Substitutions in a nanobody against Hirschia HPr

The target is the phosphotransferase system phosphocarrier protein HPr from Hirschia.

Target sequence: MTETLTKSATICNTRGLHARASAALAREALKFDSKIIVSHEGEKASAIAVMDLLMLTAYKGCVVEVSAEGKDADQAIVAIVDLIENRFGEDD

Starting nanobody, numbered sequentially along the chain: EVQLQESGGGLVQAGGSLRLSCAASGSTSRILATGWYRQAPGKQREVVAVIRRDGDTAYVDSVKGRFTISRDNAKNTVYLQMNSLKPEDTAVYYCNVVVRLGGRYEEWGKGTLVTVSS

Structure prediction before any mutation:
Amino acid sequence: MTETLTKSATICNTRGLHARASAALAREALKFDSKIIVSHEGEKASAIAVMDLLMLTAYKGCVVEVSAEGKDADQAIVAIVDLIENRFGEDD
Amino acid sequence: EVQLQESGGGLVQAGGSLRLSCAASGSTSRILATGWYRQAPGKQREVVAVIRRDGDTAYVDSVKGRFTISRDNAKNTVYLQMNSLKPEDTAVYYCNVVVRLGGRYEEWGKGTLVTVSS
Repeated sequence: MTETLTKSATICNTRGLHARASAALAREALKFDSKIIVSHEGEKASAIAVMDLLMLTAYKGCVVEVSAEGKDADQAIVAIVDLIENRFGEDD
Repeated sequence: EVQLQESGGGLVQAGGSLRLSCAASGSTSRILATGWYRQAPGKQREVVAVIRRDGDTAYVDSVKGRFTISRDNAKNTVYLQMNSLKPEDTAVYYCNVVVRLGGRYEEWGKGTLVTVSS
């Protein structure tokens, strides 16, 4: 079964999906065998492509969609959404 | 609306340097990020360097330490300083901006050719 799972998450850290946050997202995404896509306002980026994530311009308050497809897609989505909602481990 | 004008491309020997410029006009206060992309013949266009409105920068690994992206807000111009150029840097370089005008929009420059000879 190769169903694509999708979940929304709100960017809540001060600097948004900046270089360090994008790198953290990519590192987390690499733990899974699923293909993970982050989308913002119709633009899509692979979760492991830091530069493409930056060009999503997902600042604080933006809602992104996280999509995953693969054998561990449900775990992948939970991990990525949790990372986003936990401000990528940033204090603010 | 934002308009972009790239300049600074040309022919240079390996080891040389070039500085690309991307001058923006129009609704430039709405620019959220500027990226330099490149496309070599037969390859997909790839992002090389990004500068966000807040000043955050990032580079693809193959150019780290050699290329520097910077911005002059008074001139609404983003630069790509390319040092220690290699033949594999040969490509058409494009400036791209992401703009917020009620929604997300991108504008692309027409491109500037960089040729690095051995």

All structures and effects on binding here are computational predictions rather than measurements.

The binder's Arg104 to Thr variant will presumably bind far more weakly than the template, meaning the best design so far, here the starting nanobody. In CDR3, Arg104 forms a salt bridge with target Glu43 and hydrogen bonds with Glu41 and the Met55 backbone. Threonine is short and neutral, so it probably cannot span these partners, and the variant has no reliable placement on HPr.

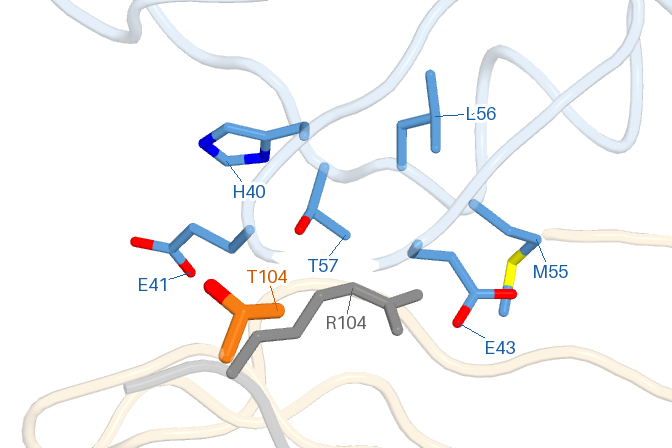
Arg104 to Thr laid onto the template's pose, with the old side chain gray, the new one orange and target residues, including Glu41, Glu43 and Met55, blue. Only one of the repeated predictions is pictured each time, with dashes for its possible hydrogen bonds; the discussion ignores those that don't recur across predictions.

If the binder takes on Arg100 to Phe in CDR3, its predicted engagement is impaired. Arg100 pairs with target Glu41, and an uncharged ring cannot replace that salt bridge. This is the likely cost, although the new pose is uncertain.

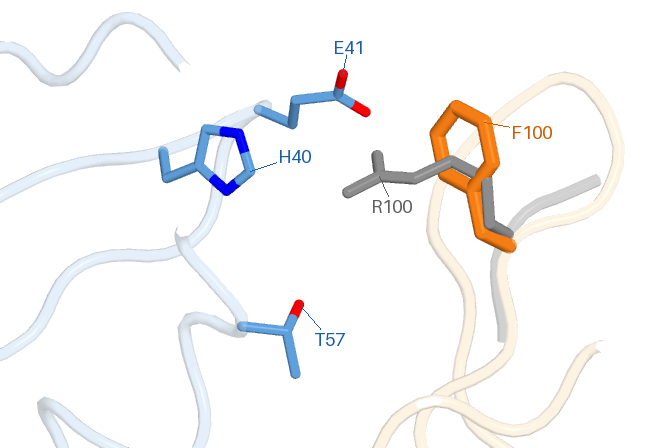
Arg100 to Phe beside target His40, Glu41 and Thr57.

The variant combining Arg52 to Ala and Asp56 to Pro in CDR2 shows much poorer modelled binding. Arg52 hydrogen bonds to the target backbone at Arg15 and Leu17, while Asp56 pairs with target Arg15 and bonds to the Ala19 backbone. Neither replacement has a polar side chain, but with no trustworthy pose and two changes, the blame cannot be divided.

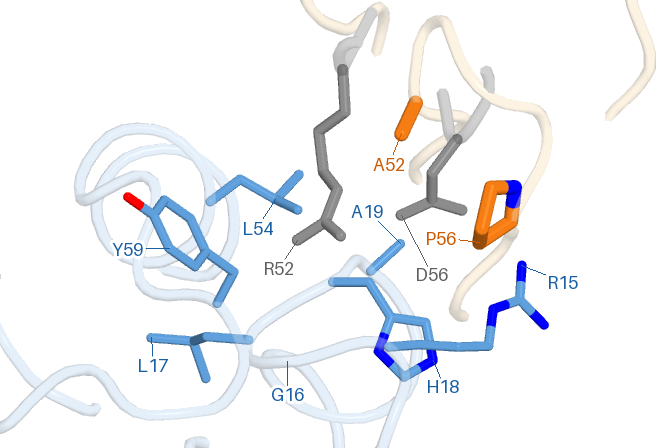
Arg52 to Ala and Asp56 to Pro near target Arg15, Leu17, His18 and Ala19.

With Arg52 to Val and Asn96 to Ser, the binder is expected to bind far more weakly than the template. Valine cannot make the side-chain hydrogen bonds of Arg52, and Asn96 in CDR3 only grazes target Met55. The complex is poorly defined, and either substitution could contribute.

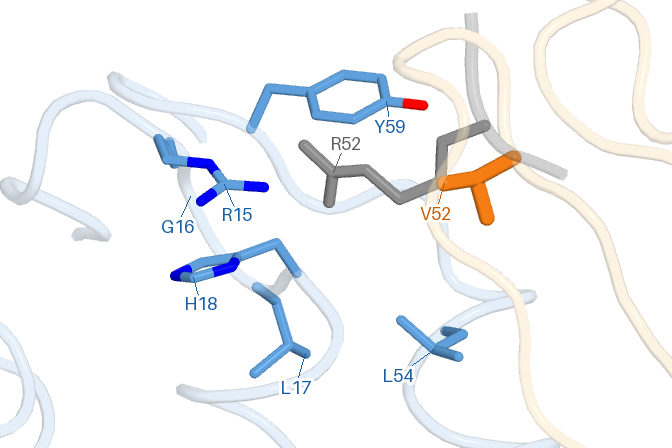
Arg52 to Val near target Arg15, Leu17, His18 and Tyr59.

If the binder takes on Val50 to Leu, its engagement is predicted to be badly impaired. This CDR2 valine nestles against target Met51, Leu54 and Met55. Leucine is also hydrophobic, yet yields no dependable pose, which suggests that this patch is selective about size and branching.

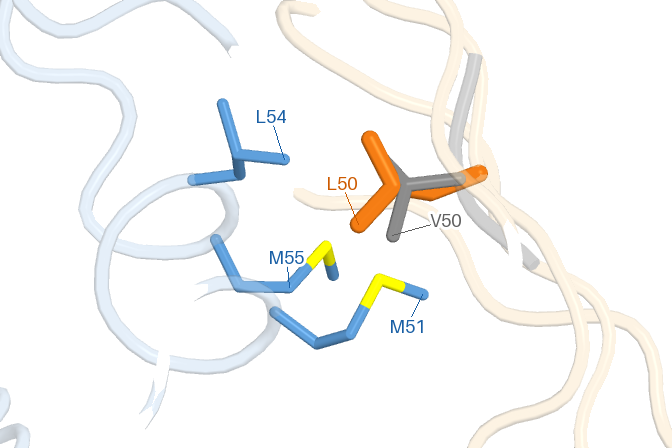
Val50 to Leu facing target Met51, Leu54 and Met55.

The Leu32 to Phe plus Ala58 to Tyr variant shows much poorer computed binding. Leu32 in CDR1 rests against target Thr57 and Tyr59, and Ala58 in CDR2 against target Met51. Either aromatic ring may crowd the interface, though the structure is too uncertain to tell.

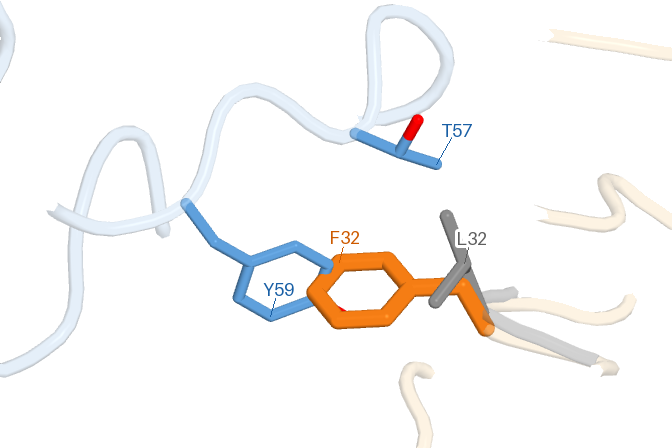
Leu32 to Phe overlaid on the template's pose, by target Thr57 and Tyr59.

The Arg52 to Pro variant is predicted to bind far more weakly than the template. Proline gives up the arginine's hydrogen bonds to target Arg15 and Leu17 and restricts the backbone, possibly distorting CDR2. There is no credible pose to separate these explanations.

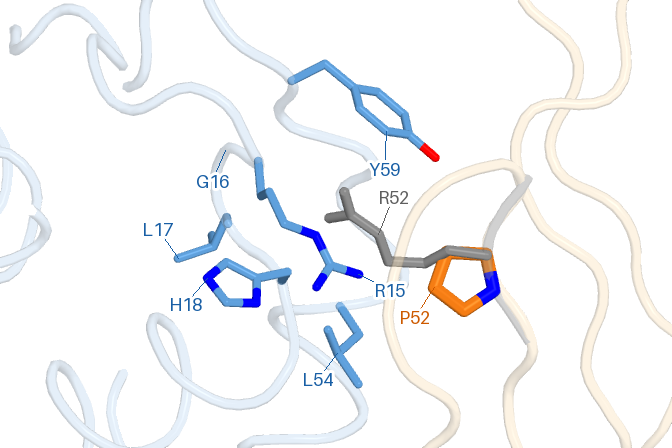
Arg52 to Pro superposed on the template's pose, near target Arg15, Leu17 and His18.

If the binder takes on Glu106 to Arg in CDR3, its predicted engagement is greatly enhanced. Glu106 holds a negative charge close to target Glu43, whereas arginine forms a salt bridge with it and lies against target Met55. Turning repulsion into attraction probably explains the gain. Binder Val98 also reaches Met55 and Arg104 bonds to target Thr57, while Leu32 loses its packing against target Tyr59. This variant becomes the template.

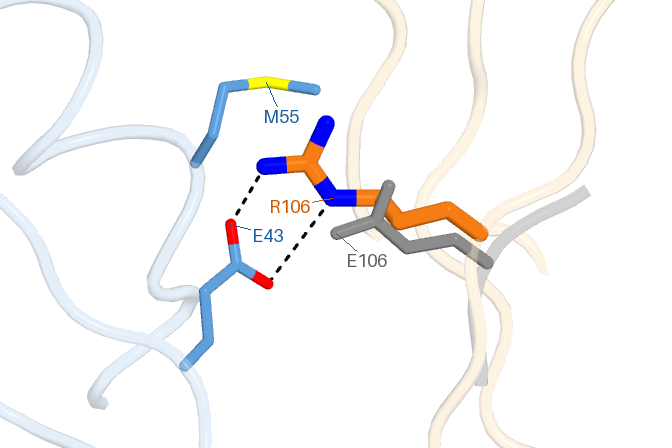
Glu106 to Arg beside target Glu43 and Met55.

The Gly35 to Ile plus Asp56 to Glu variant shows poorer modelled binding. Glu56 keeps the aspartate's links to target Arg15, His18 and Ala19. Ile35 in CDR1 now presses on target Met55, but binder Val50, Val98 and Arg106 lose that methionine as Val47 picks it up. The added bulk may displace better contacts, though it is not tested alone.

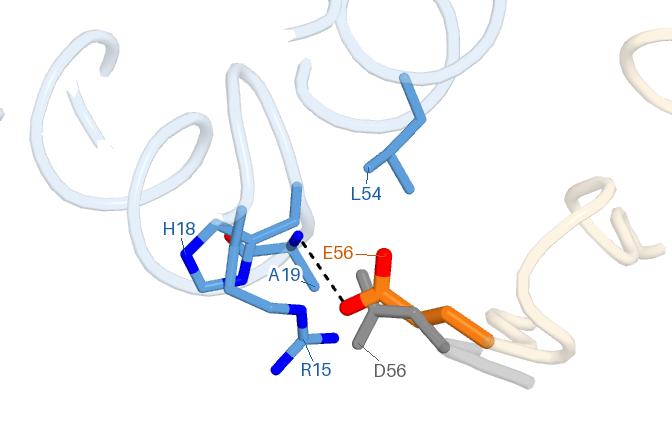
Asp56 to Glu near target Arg15, His18 and Ala19.

The variant with Arg52 to Gly and Asp54 to Tyr, both in CDR2, is expected to bind more strongly than the template. Gly52 surrenders the hydrogen bonds to the target backbone, and binder positions 54 and 56 both lose their salt bridges with target Arg15. In exchange, Tyr54 lies against target Arg15 and Tyr59, and binder Leu32 and Arg53 also close in on Tyr59. Aromatic packing apparently compensates, perhaps helped by glycine's flexibility. Both substitutions join Arg106 in the template.

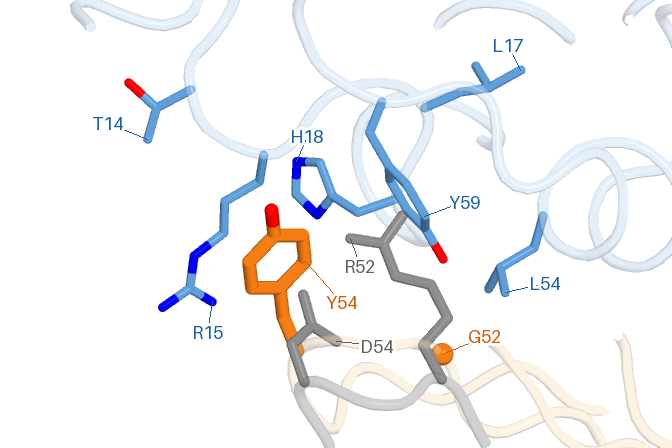
Arg52 to Gly and Asp54 to Tyr near target Arg15, Leu17, Leu54 and Tyr59.

If the binder takes on Tyr54 to Asp and Arg106 to Glu, its computed engagement is severely impaired. These reversions remove the ring from target Arg15 and Tyr59 and restore an acid at the position facing target Glu43. Both plausibly hurt, and Gly52 without them does not support a reliable pose.

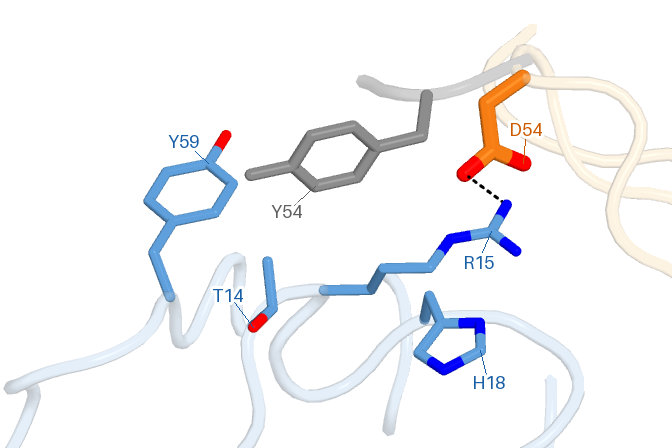
Tyr54 to Asp near target Arg15, His18 and Tyr59.

The Gly35 to Thr plus Tyr54 to Asn variant shows much poorer predicted binding. Asparagine lacks the broad face that tyrosine offers target Arg15 and Tyr59, and threonine adds bulk near target Met55. The placement is uncertain, so either could be responsible.

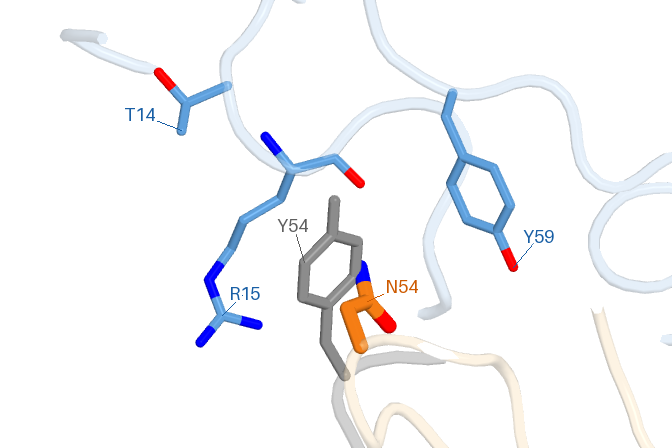
Tyr54 to Asn beside target Thr14, Arg15 and Tyr59.

With Asn96 to Ala and Arg106 to Lys, the binder is expected to bind more weakly than the template. Position 96 stays marginal, but Lys106 only brushes target Met55, and neither it nor binder Arg104 retains a salt bridge with target Glu43. Positive charge alone may be insufficient without arginine's reach and flat guanidinium group, though Ala96 could contribute.

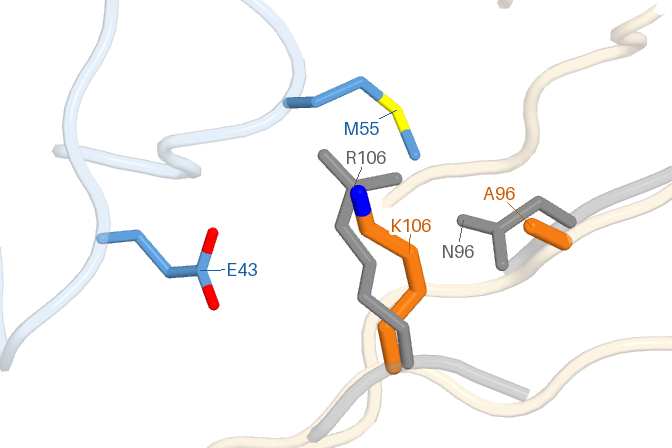
Arg106 to Lys and Asn96 to Ala with target Glu43 and Met55.

If the binder takes on Tyr59 to Leu in its own CDR2, together with Arg106 to Val, its modelled engagement is impaired. Binder position 59 hardly meets target Met51 either way, whereas Val106 loses both target Glu43 and Met55. New contacts, including binder Ala33 with Met55 and Val60 with Met51, apparently fail to compensate.

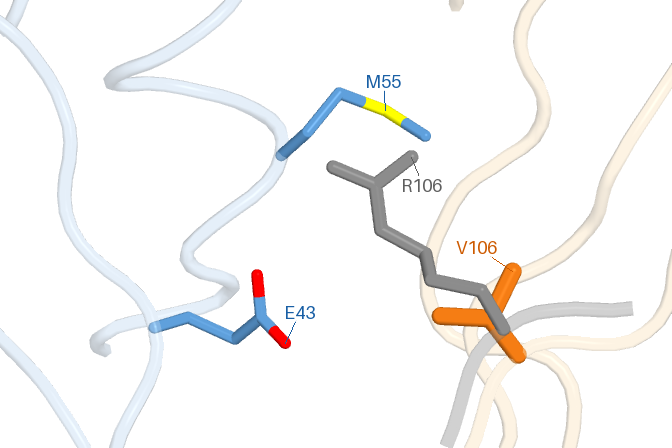
Arg106 to Val with target Glu43 and Met55.

The Asp56 to Asn variant shows much poorer computed binding. Asparagine still touches target His18 but loses Ala19, including the hydrogen bond to its backbone. Since the two side chains are nearly the same size, the carboxylate, a strong hydrogen bond acceptor, seems to be what matters.

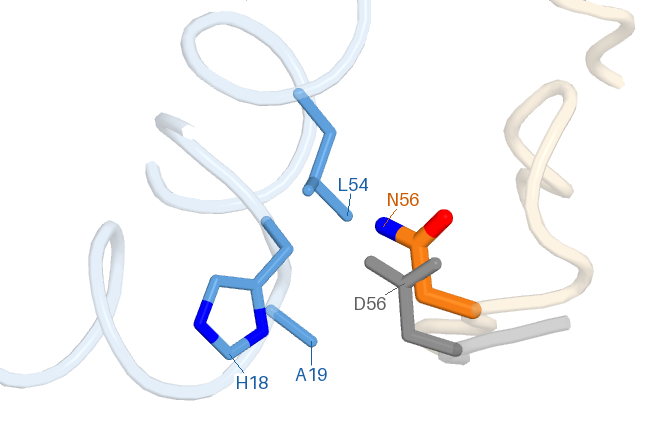
Asp56 to Asn near target His18, Ala19 and Leu54.

The Asp56 to Val variant is predicted to bind far more weakly than the template. Valine's side chain cannot accept a hydrogen bond from target Ala19, and no convincing pose emerges, again pointing to a need for the carboxylate.

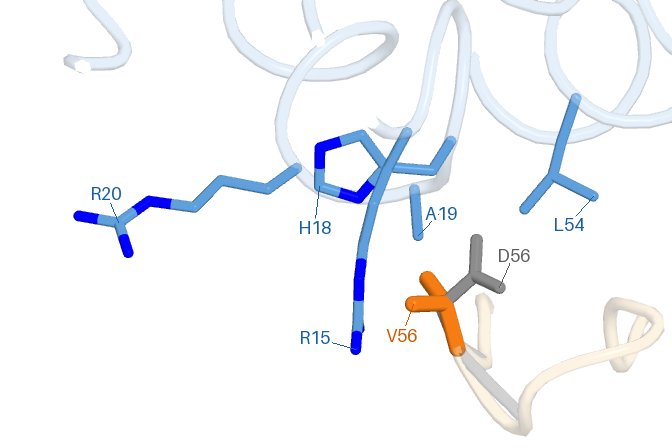
Asp56 to Val laid onto the template's pose, near target His18, Ala19 and Arg20.

If the binder takes on Ile51 to Val and Tyr59 to Leu, its engagement is expected to be roughly preserved. These CDR2 positions only skim target Leu54 and Met51, respectively, before and after. The template stays, and the tolerance of Leu59 suggests that Val106 caused the earlier pair's loss.

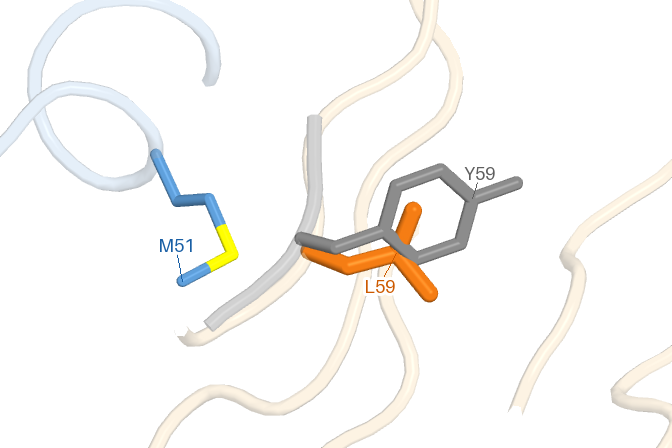
Binder Tyr59 to Leu beside target Met51.

The Gly52 to Gln plus Asp56 to Glu variant shows poorer modelled binding. Gln52 gains hydrogen bonds to the target backbone at Leu17 and Leu54, but Glu56 trades target Ala19 for a bond to His18. Binder Tyr54 also slips off target Arg15, and Leu32 loses its packing with target Tyr59. The new bonds seem not to repay these disturbances.

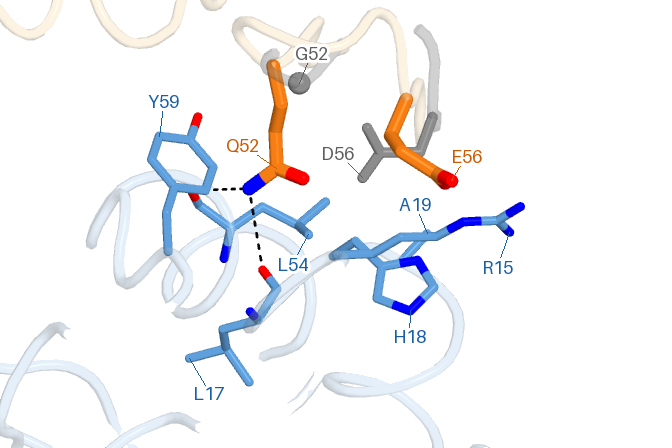
Gly52 to Gln and Asp56 to Glu near target Leu17, His18, Ala19 and Leu54.

The variant with Tyr54 to His and Thr57 to Glu is expected to bind far more weakly than the template. His54 keeps target Arg15 but loses target Tyr59, while binder position 57 remains at the fringe of target Ala19. The smaller ring or added charge may matter, but the contacts do not fully explain so large a drop.

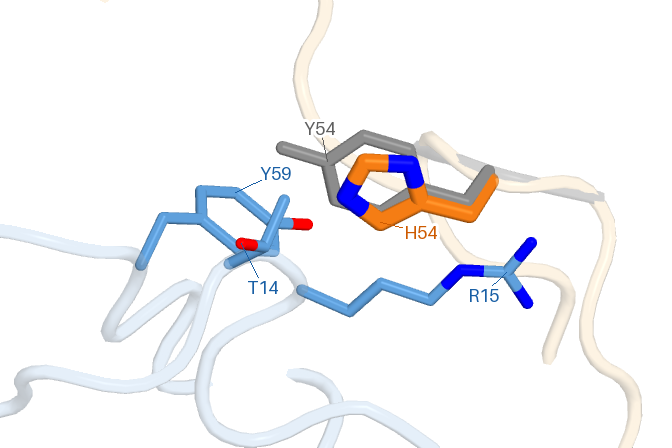
Tyr54 to His beside target Thr14, Arg15 and Tyr59.

The best design overall carries Arg52 to Gly, Asp54 to Tyr and Glu106 to Arg. Its interface is modelled with confidence, and its predicted binding is far better than that of the starting nanobody.

Final sequence: EVQLQESGGGLVQAGGSLRLSCAASGSTSRILATGWYRQAPGKQREVVAVIGRYGDTAYVDSVKGRFTISRDNAKNTVYLQMNSLKPEDTAVYYCNVVVRLGGRYREWGKGTLVTVSS

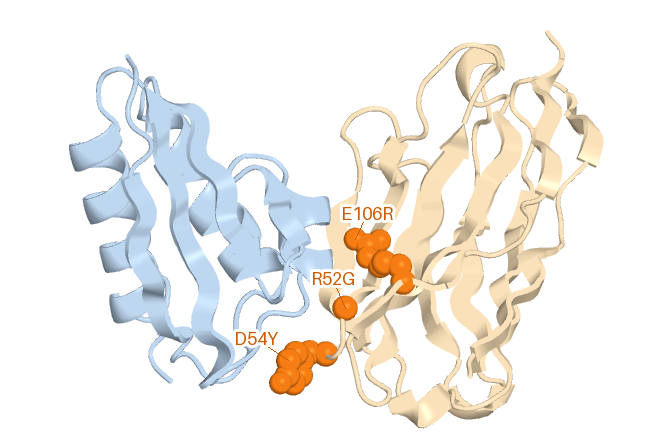
The final complex, with the target pale blue, the binder pale orange and side chains that differ from the start as orange spheres.

The predictions favor a binder that meets target Glu41 and Glu43 with arginines at CDR3 positions 100, 104 and 106. At 106 an acid is strongly disfavored, and lysine and valine both look inferior. Around target Met51, Leu54 and Met55, they favor compact hydrophobic side chains, namely binder Val47, Val50 and Val98. Even leucine at 50 is costly, and paired substitutions that enlarge binder Leu32, Gly35 or Ala58 also lose ground.

In CDR2, the predictions favor Asp56 for its hydrogen bond to the target Ala19 backbone, and disfavor neutral replacements. They also favor Tyr54 together with Gly52, placing a large ring against target Arg15 and Tyr59, with binder Leu32 and Arg53 alongside. Without that tyrosine, every variant lacking Arg52 fares badly. Binder positions 51 and 59 are peripheral and appear to tolerate the hydrophobic replacements tried.